The target is a DUF3263 domain-containing protein from Nocardioides, or possibly one domain of it: MPPTHADSGLTDVELDMLEFERAWFKYAGAKETQVHDRFGISSVRYYQQLKALIDRPEAMAADPMLVRRLLRLRERQRLHRSTGSRSSARQDH

The starting binder is a 125-residue nanobody: QVQLVESGGGSVQAGGSLRLSCAASGTIDDIYFMGWFRQAPGKEREGVAALRVSFGRKYYADSVKGRFTVSLDNAKNTVYLQMNSLKPEDTALYYCAAGERPSRFKFNVEGIDYWGQGTQVTVSA

Predicted starting complex, target first:
Amino acid sequence: MPPTHADSGLTDVELDMLEFERAWFKYAGAKETQVHDRFGISSVRYYQQLKALIDRPEAMAADPMLVRRLLRLRERQRLHRSTGSRSSARQDH
Amino acid sequence: QVQLVESGGGSVQAGGSLRLSCAASGTIDDIYFMGWFRQAPGKEREGVAALRVSFGRKYYADSVKGRFTVSLDNAKNTVYLQMNSLKPEDTALYYCAAGERPSRFKFNVEGIDYWGQGTQVTVSA
């Protein structure tokens, strides 16, 4: 039997995602390239999973500062969409 | 680069206890996963216990669950393995191990970027 997760209710992949979001900027390469290399999925699928993850109480309990930051970034992107023009650096995916 | 230095190995009788230590130094801010592997003569190296540095989730091989405890002292950058109720089957060379980046192979050799030189644990009947 593989080791069980006893403490947070998050899977190992979900914990990997939180750790990646905390520190991805420390490594060479564009975030999308790093996502493909580390998780084996497209950036679109990754962000769909991340969006679902940061809404869960288990993620907030695991890393409240990170999750609050990611939620604020999502809200900023939503507000920029609703107020009109966008820079290319803020495209919603 | 990361250096891992183990200590605390030795000989004990079955039922005894030992505590292994592994001090990490160098560019340790990038270490995601720390833990312990072991290798008995004629066998492949196997995972024993490990933890995530950021979240503290711990992982144990079934053969040691309930007897061994892994822990981390962040102030000393040191990971410990408390080994209780030792059995002759626990006799092995114990290696400290560290992984530098998140990976899907967290409790096996493929996810390990740095190894210590090993410390011998011998448990007599």

The site centers on an acidic helical stretch of the target, where D12, D16 and E19 lie beside the hydrophobic L15 and L18. In the binder's CDR2, R52 forms salt bridges with those acids, R57 pairs with target D7 and D12, and Y59 hydrogen-bonds to target D12. Binder F55 lies against the leucines, and S54 hydrogen-bonds to target R22. Binder Y32 (CDR1) and P102 (CDR3) touch target E19, while binder R101 meets target Y27 and R38.

All structures and binding effects here are computed, not measured. Mutations are always in the binder, and numbering is sequential along each chain rather than by an antibody scheme.

## Mutant 1: R52E

Calculations indicate that R52E strongly disfavors complex formation compared with the starting design. No reliable pose emerges. Glutamate puts a negative charge where arginine pairs with target D12, D16 and E19, probably turning attraction into repulsion.

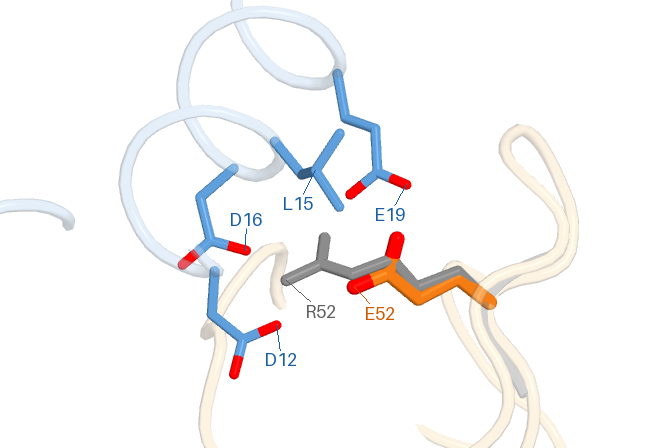
R52E overlaid on the earlier pose, with the old side chain gray, the new one orange and target D12, L15, D16 and E19 blue. Throughout, dashed lines are the polar contacts of just the one model drawn; only those that persist from model to model count as bonds in the text.

## Mutant 2: D30E/Y59I/P102L

In predicted binding, D30E/Y59I/P102L falls far short of the starting design. Its placement is uncertain. Isoleucine cannot reproduce the hydrogen bond from binder Y59 to target D12, though the other mutations may contribute.

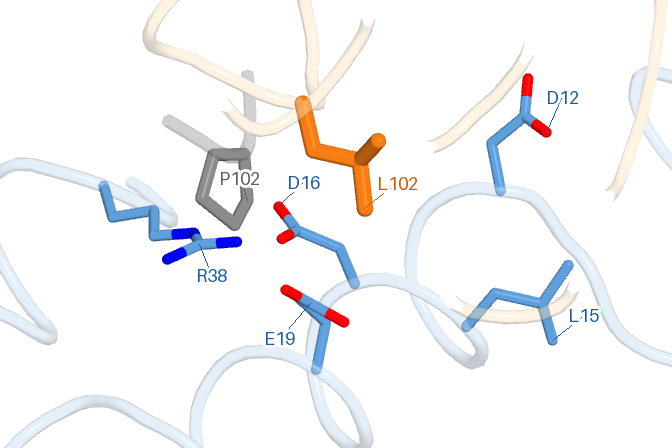
P102L with target D16, E19 and R38.

## Mutant 3: Y59G

Carrying Y59G, the binder is expected to attach much less firmly. It finds no dependable pose. Glycine removes both the hydroxyl that bonds to target D12 and the ring that rests against it, and may also loosen the backbone.

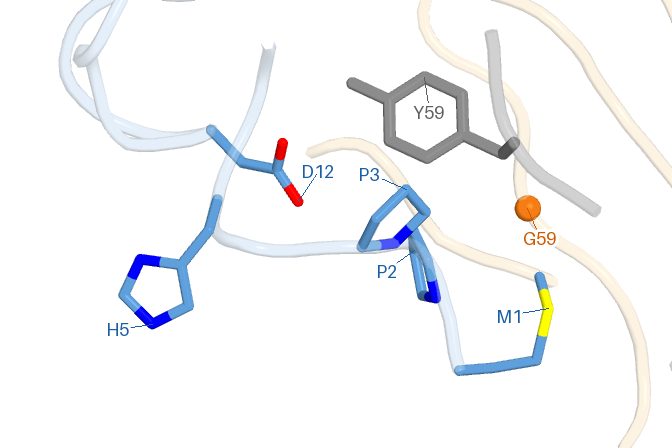
Y59G with target H5 and D12.

## Mutant 4: S54R

Between the starting design and S54R, the better predicted binder is the mutant. R54 trades serine's hydrogen bond to target R22 for packing against it, and its backbone bonds to target H5. These gains apparently outweigh the like charge of target R22 and the loss of binder R52's salt bridge to target E19. S54R is carried forward.

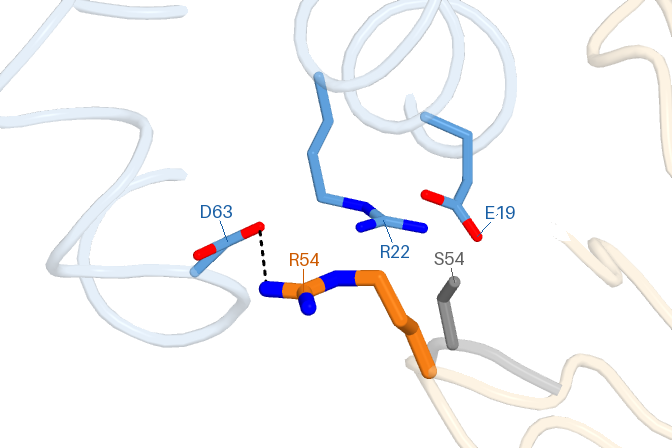
S54R with target E19, R22 and D63.

## Mutant 5: R54K/Y59F/R104S

Modelling indicates that R54K/Y59F/R104S greatly disfavors binding relative to the best design so far. No clear pose results. F59 lacks the hydroxyl for target D12, and serine is probably too short to replace binder R104 against target V13 and F39. The individual effects cannot be separated.

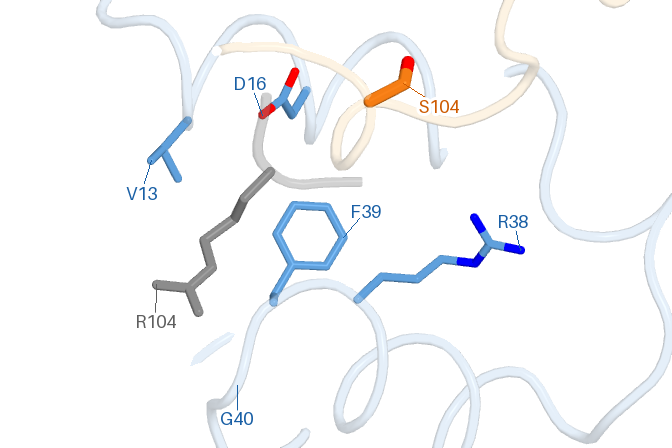
R104S overlaid on the earlier pose, with target V13, R38 and F39.

## Mutant 6: D30E/R101E/P102A

The computed binding of D30E/R101E/P102A underperforms the best design so far. E101 gains a salt bridge with target R38, but E30 loses the one to target K26, and A102 lacks proline's backbone hydrogen bond to target R38. The losses seem to outweigh the improved charge pairing.

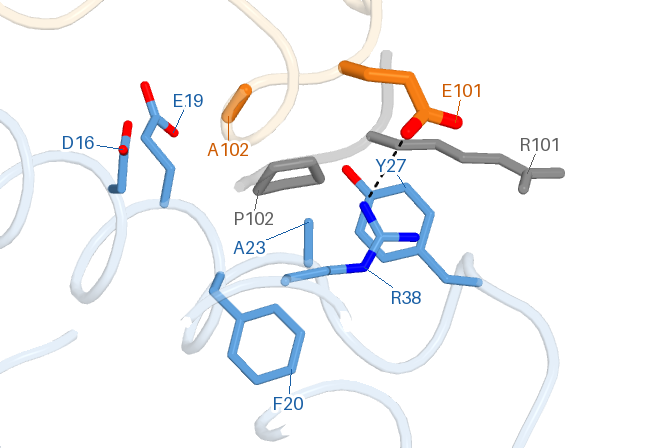
R101E/P102A with target E19, Y27 and R38.

## Mutant 7: D29G/F55E/R101E

With D29G/F55E/R101E, the binder is predicted to hold far less firmly. Its position is unresolved. F55E is the likeliest cause, since it brings a charge to target L15, L18 and E19, whereas binder D29 has no lasting contact and R101E allows a pose in mutant 6.

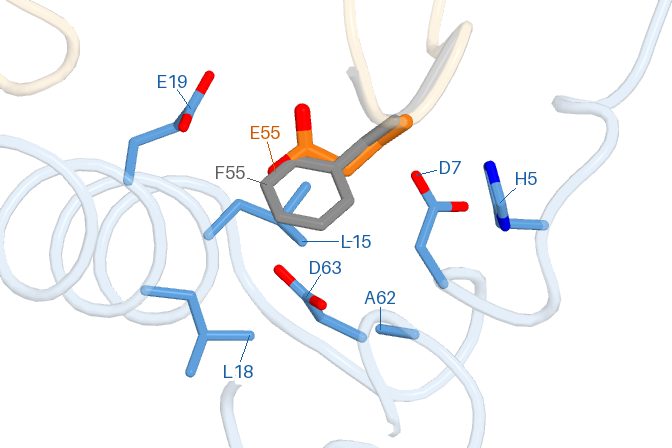
F55E overlaid on the earlier pose, with target L15, L18, E19 and A62.

## Mutant 8: R54S/F55L/R104Q

Of R54S/F55L/R104Q and the best design so far, the latter is by far the better predicted binder. The mutant cannot be placed reliably. Besides undoing S54R, it may cover target L15 and L18 less fully and disturb binder position 104 against target F39.

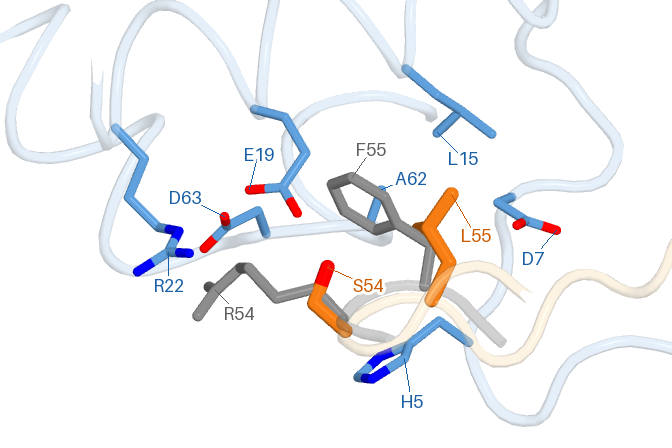
R54S/F55L overlaid on the earlier pose, with target L15, E19 and R22.

## Mutant 9: P102I/E110S

Calculations indicate that P102I/E110S is roughly neutral toward complex formation. I102 adds packing against target D16 and F20, perhaps offset by losing the backbone bond to target R38 and binder R101's contact with target Y27. Binder position 110 makes no consistent contact either way. Neither mutation is kept from this mutant.

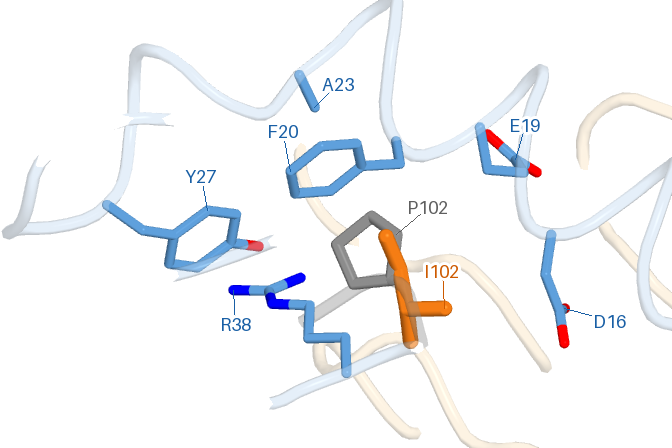
P102I with target D16, E19 and F20.

## Mutant 10: R57Y

In modelled binding, R57Y trails the best design so far by a wide margin. Tyrosine rests against target H5, S8 and L15, but loses the salt bridges to target D7 and D12 and the bonds to the target backbone. Packing appears a poor substitute for charge here.

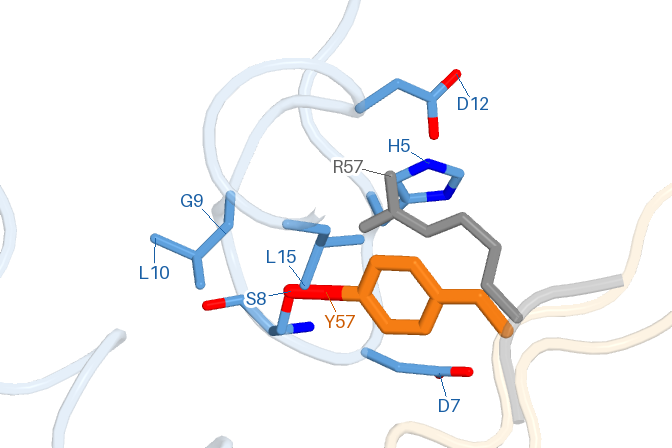
R57Y with target D7, S8, D12 and L15.

## Mutant 11: P102I/S103G/D113T

Carrying P102I/S103G/D113T, the binder is expected to attach more firmly. I102 lies against target D16, E19, F20 and Y27, this time keeping the backbone bond to target R38. Binder R52 regains its salt bridge to target E19, although binder R101 leaves target Y27.

G103 only grazes the target, and T113 has no persistent contact. Glycine may help the loop seat the isoleucine, but no mutant isolates that effect. All three mutations are carried forward.

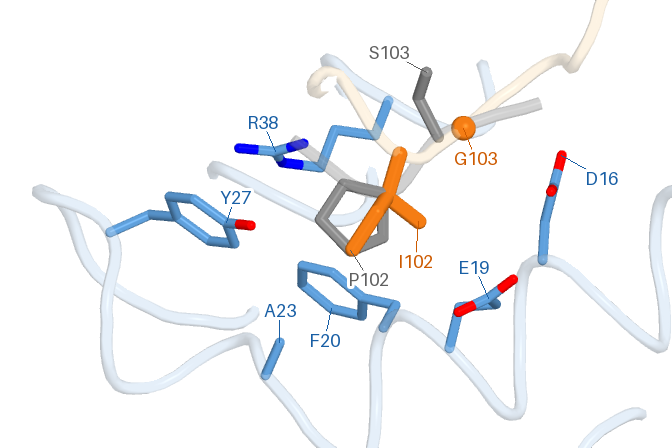
P102I/S103G with target E19, F20, Y27 and R38.

## Mutant 12: R52F/R57W/F105W

Modelling indicates that R52F/R57W/F105W heavily disfavors complex formation. There is no trustworthy pose. Aromatic rings cannot replace the arginines' salt bridges to target D7, D12, D16 and E19, which probably masks any effect of F105W.

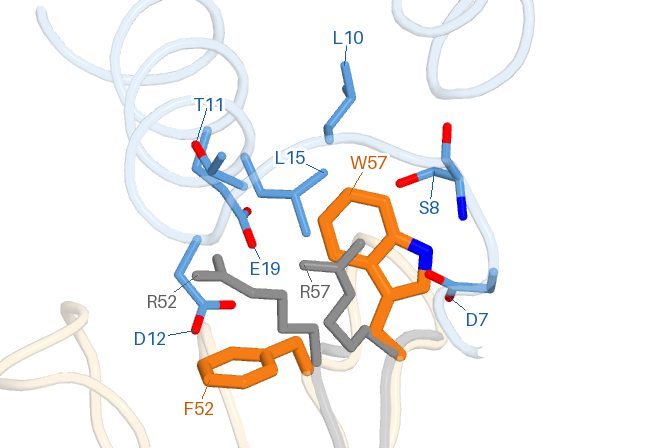
R52F/R57W overlaid on the earlier pose, with target D7, D12 and E19.

## Mutant 13: R52V/R57K/R101V

The predicted binding of R52V/R57K/R101V greatly underperforms the best design so far. The complex is poorly defined. K57 stays positive, but V52 cannot pair with the target's acids, so whether lysine alone would serve remains open.

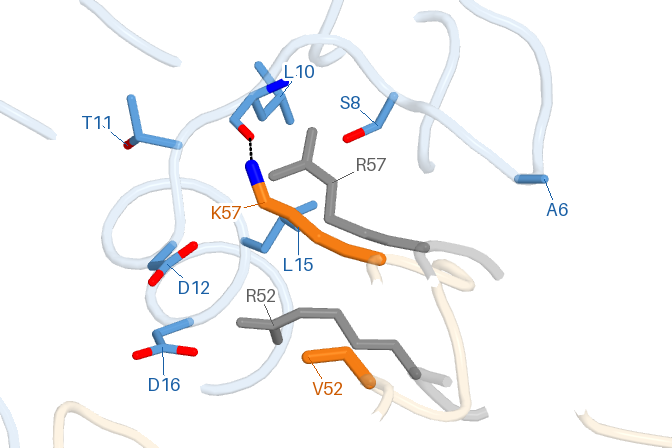
R52V/R57K with target D12, L15 and D16.

## Mutant 14: G56P/E100N/F105T

With G56P/E100N/F105T, the binder is predicted to attach far less firmly. No convincing pose appears, and the old contacts explain little: binder G56 and E100 hardly engage the target, and F105 bonds to target D16 through its backbone. Distorted loops are one possibility.

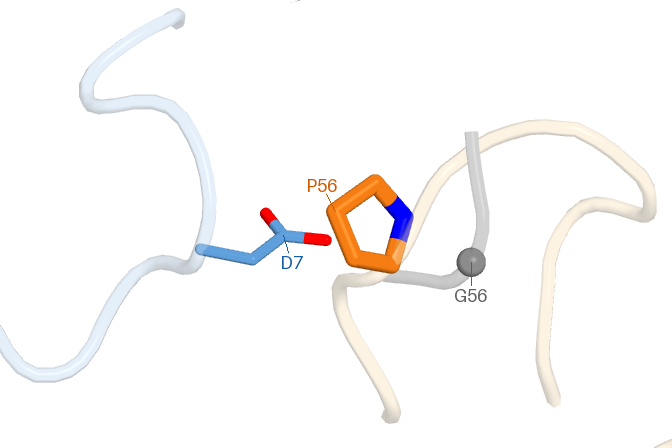
G56P overlaid on the earlier pose, with target D7.

## Mutant 15: Y32W/R52L/Y59A

Between Y32W/R52L/Y59A and the best design so far, predictions strongly favor the latter. The mutant has no settled placement. It removes binder R52 and Y59, both partners of target D12 and both costly to mutate alone, so Y32W cannot be judged.

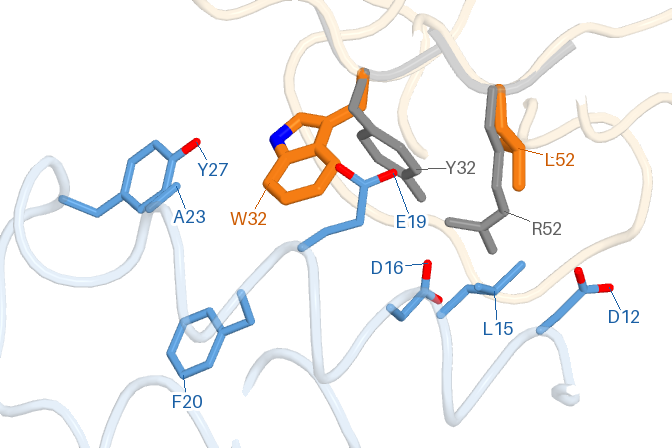
Y32W/R52L overlaid on the earlier pose, with target D12, E19 and Y27.

## Mutant 16: R52N/R101G/G103N

Calculations indicate that R52N/R101G/G103N sharply disfavors binding. The pose is uncertain. N52 is polar, but probably needs arginine's length and charge to span the target's acids. The CDR3 mutations may add to the loss.

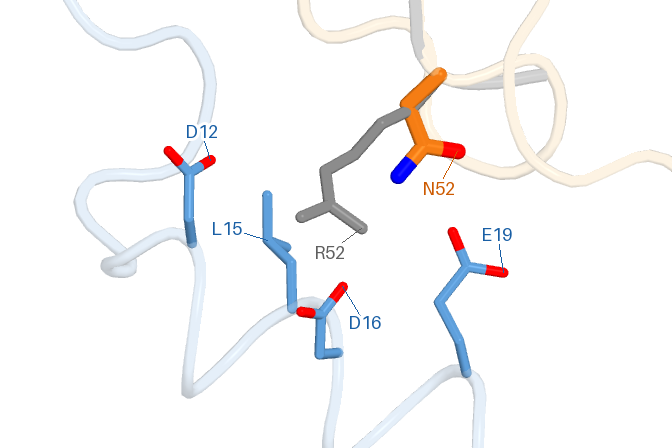
R52N overlaid on the earlier pose, with target D12, D16 and E19.

## Mutant 17: Y32H/R54Y

In predicted binding, Y32H/R54Y outperforms the best design so far. Y54 nestles against target H5, R22 and D63 and hydrogen-bonds to the latter two, without arginine's like charge. Binder F55 also reaches target D63. H32 exchanges packing against target E19 for a hydrogen bond to target Y27, while binder D30 loses its salt bridge to target K26. Either mutation may drive the gain, and both are carried forward.

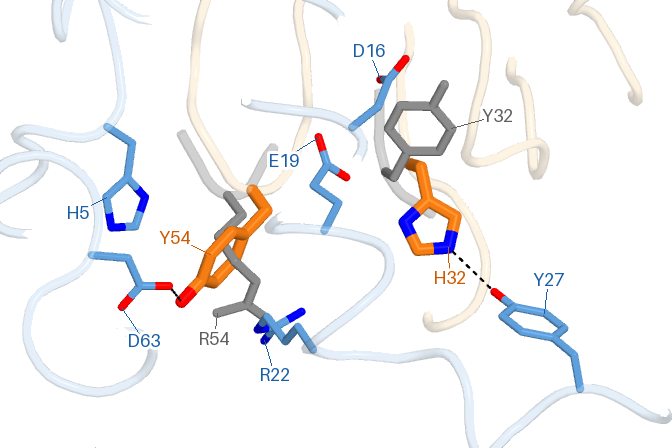
Y32H/R54Y with target H5, R22, Y27 and D63.

## Mutant 18: Y54R/F105N

Carrying Y54R/F105N, the binder is expected to hold much less firmly. R54 forms a salt bridge with target D63 but returns a positive charge beside target R22. N105 loses the backbone bond to target D16, and binder H32, F55 and I102 lose contacts with target Y27, D63 and F20, respectively. Both mutations plausibly contribute.

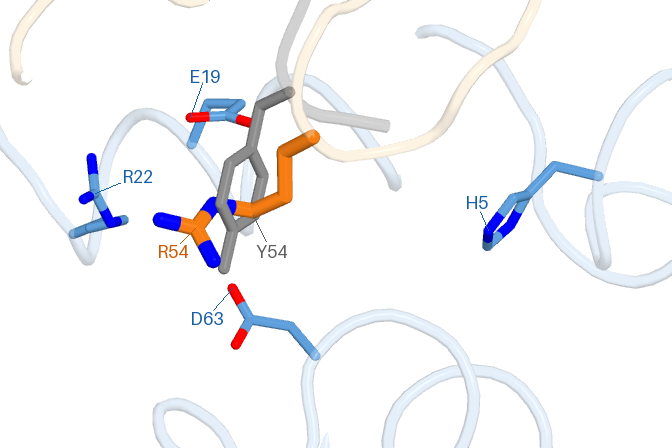
Y54R with target H5, R22 and D63.

## Mutant 19: R52T

Of R52T and the best design so far, the latter is much the better predicted binder. The mutant yields no reliable pose. Threonine adds no negative charge, so losing arginine's reach and salt bridges to target D12, D16 and E19 seems sufficient.

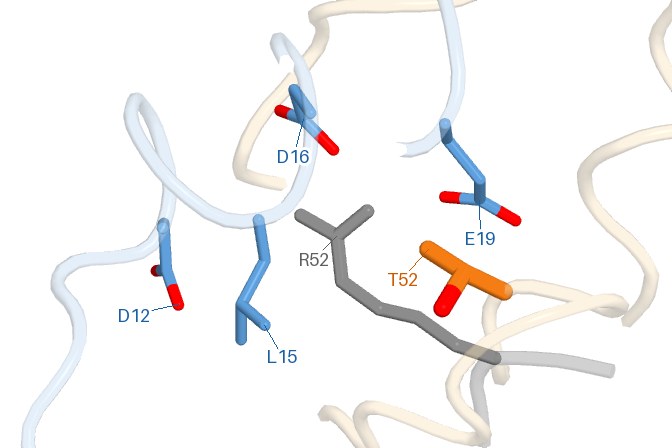
R52T with target D12, D16 and E19.

## The resulting design

The best design overall is mutant 17, which carries Y32H/S54Y/P102I/S103G/D113T relative to the start. It is predicted to bind far better than the starting design, with a confidently modelled interface.

Its sequence is: QVQLVESGGGSVQAGGSLRLSCAASGTIDDIHFMGWFRQAPGKEREGVAALRVYFGRKYYADSVKGRFTVSLDNAKNTVYLQMNSLKPEDTALYYCAAGERIGRFKFNVEGITYWGQGTQVTVSA

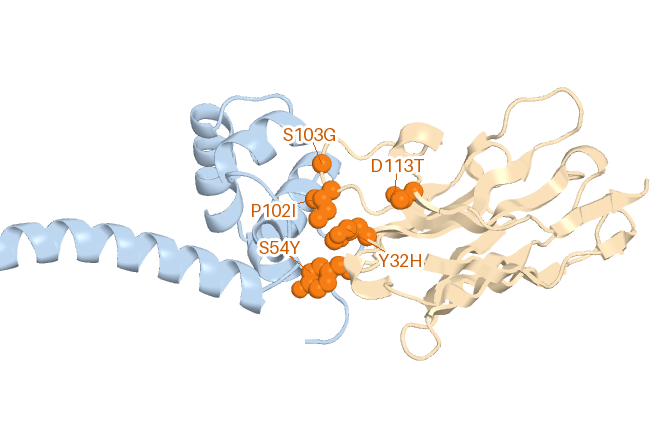
The whole final complex, with the target pale blue, the binder pale orange and side chains that differ from the start as orange spheres.

## What this target wants

The predictions favor a CDR2 with arginine at 52 for target D12, D16 and E19, and arginine at 57 and tyrosine at 59 around target D12. Single mutations support each of these. Binder F55 supplies a hydrophobic ring over target L15 and L18, though it is only ever mutated in combination.

Around that core, the favored combinations place tyrosine at binder 54 against target R22 and D63, histidine at 32 toward target Y27, and isoleucine at 102, followed by glycine, against target F20 and Y27. Binder R104, at target R38 and F39, and F105, at target D16, look worth keeping, also on combined evidence.

The predictions argue against neutral or acidic residues at binder 52, an aromatic at 57, and removing the side chain at 59. An added salt bridge is no guarantee of better predicted binding when other contacts are lost with it.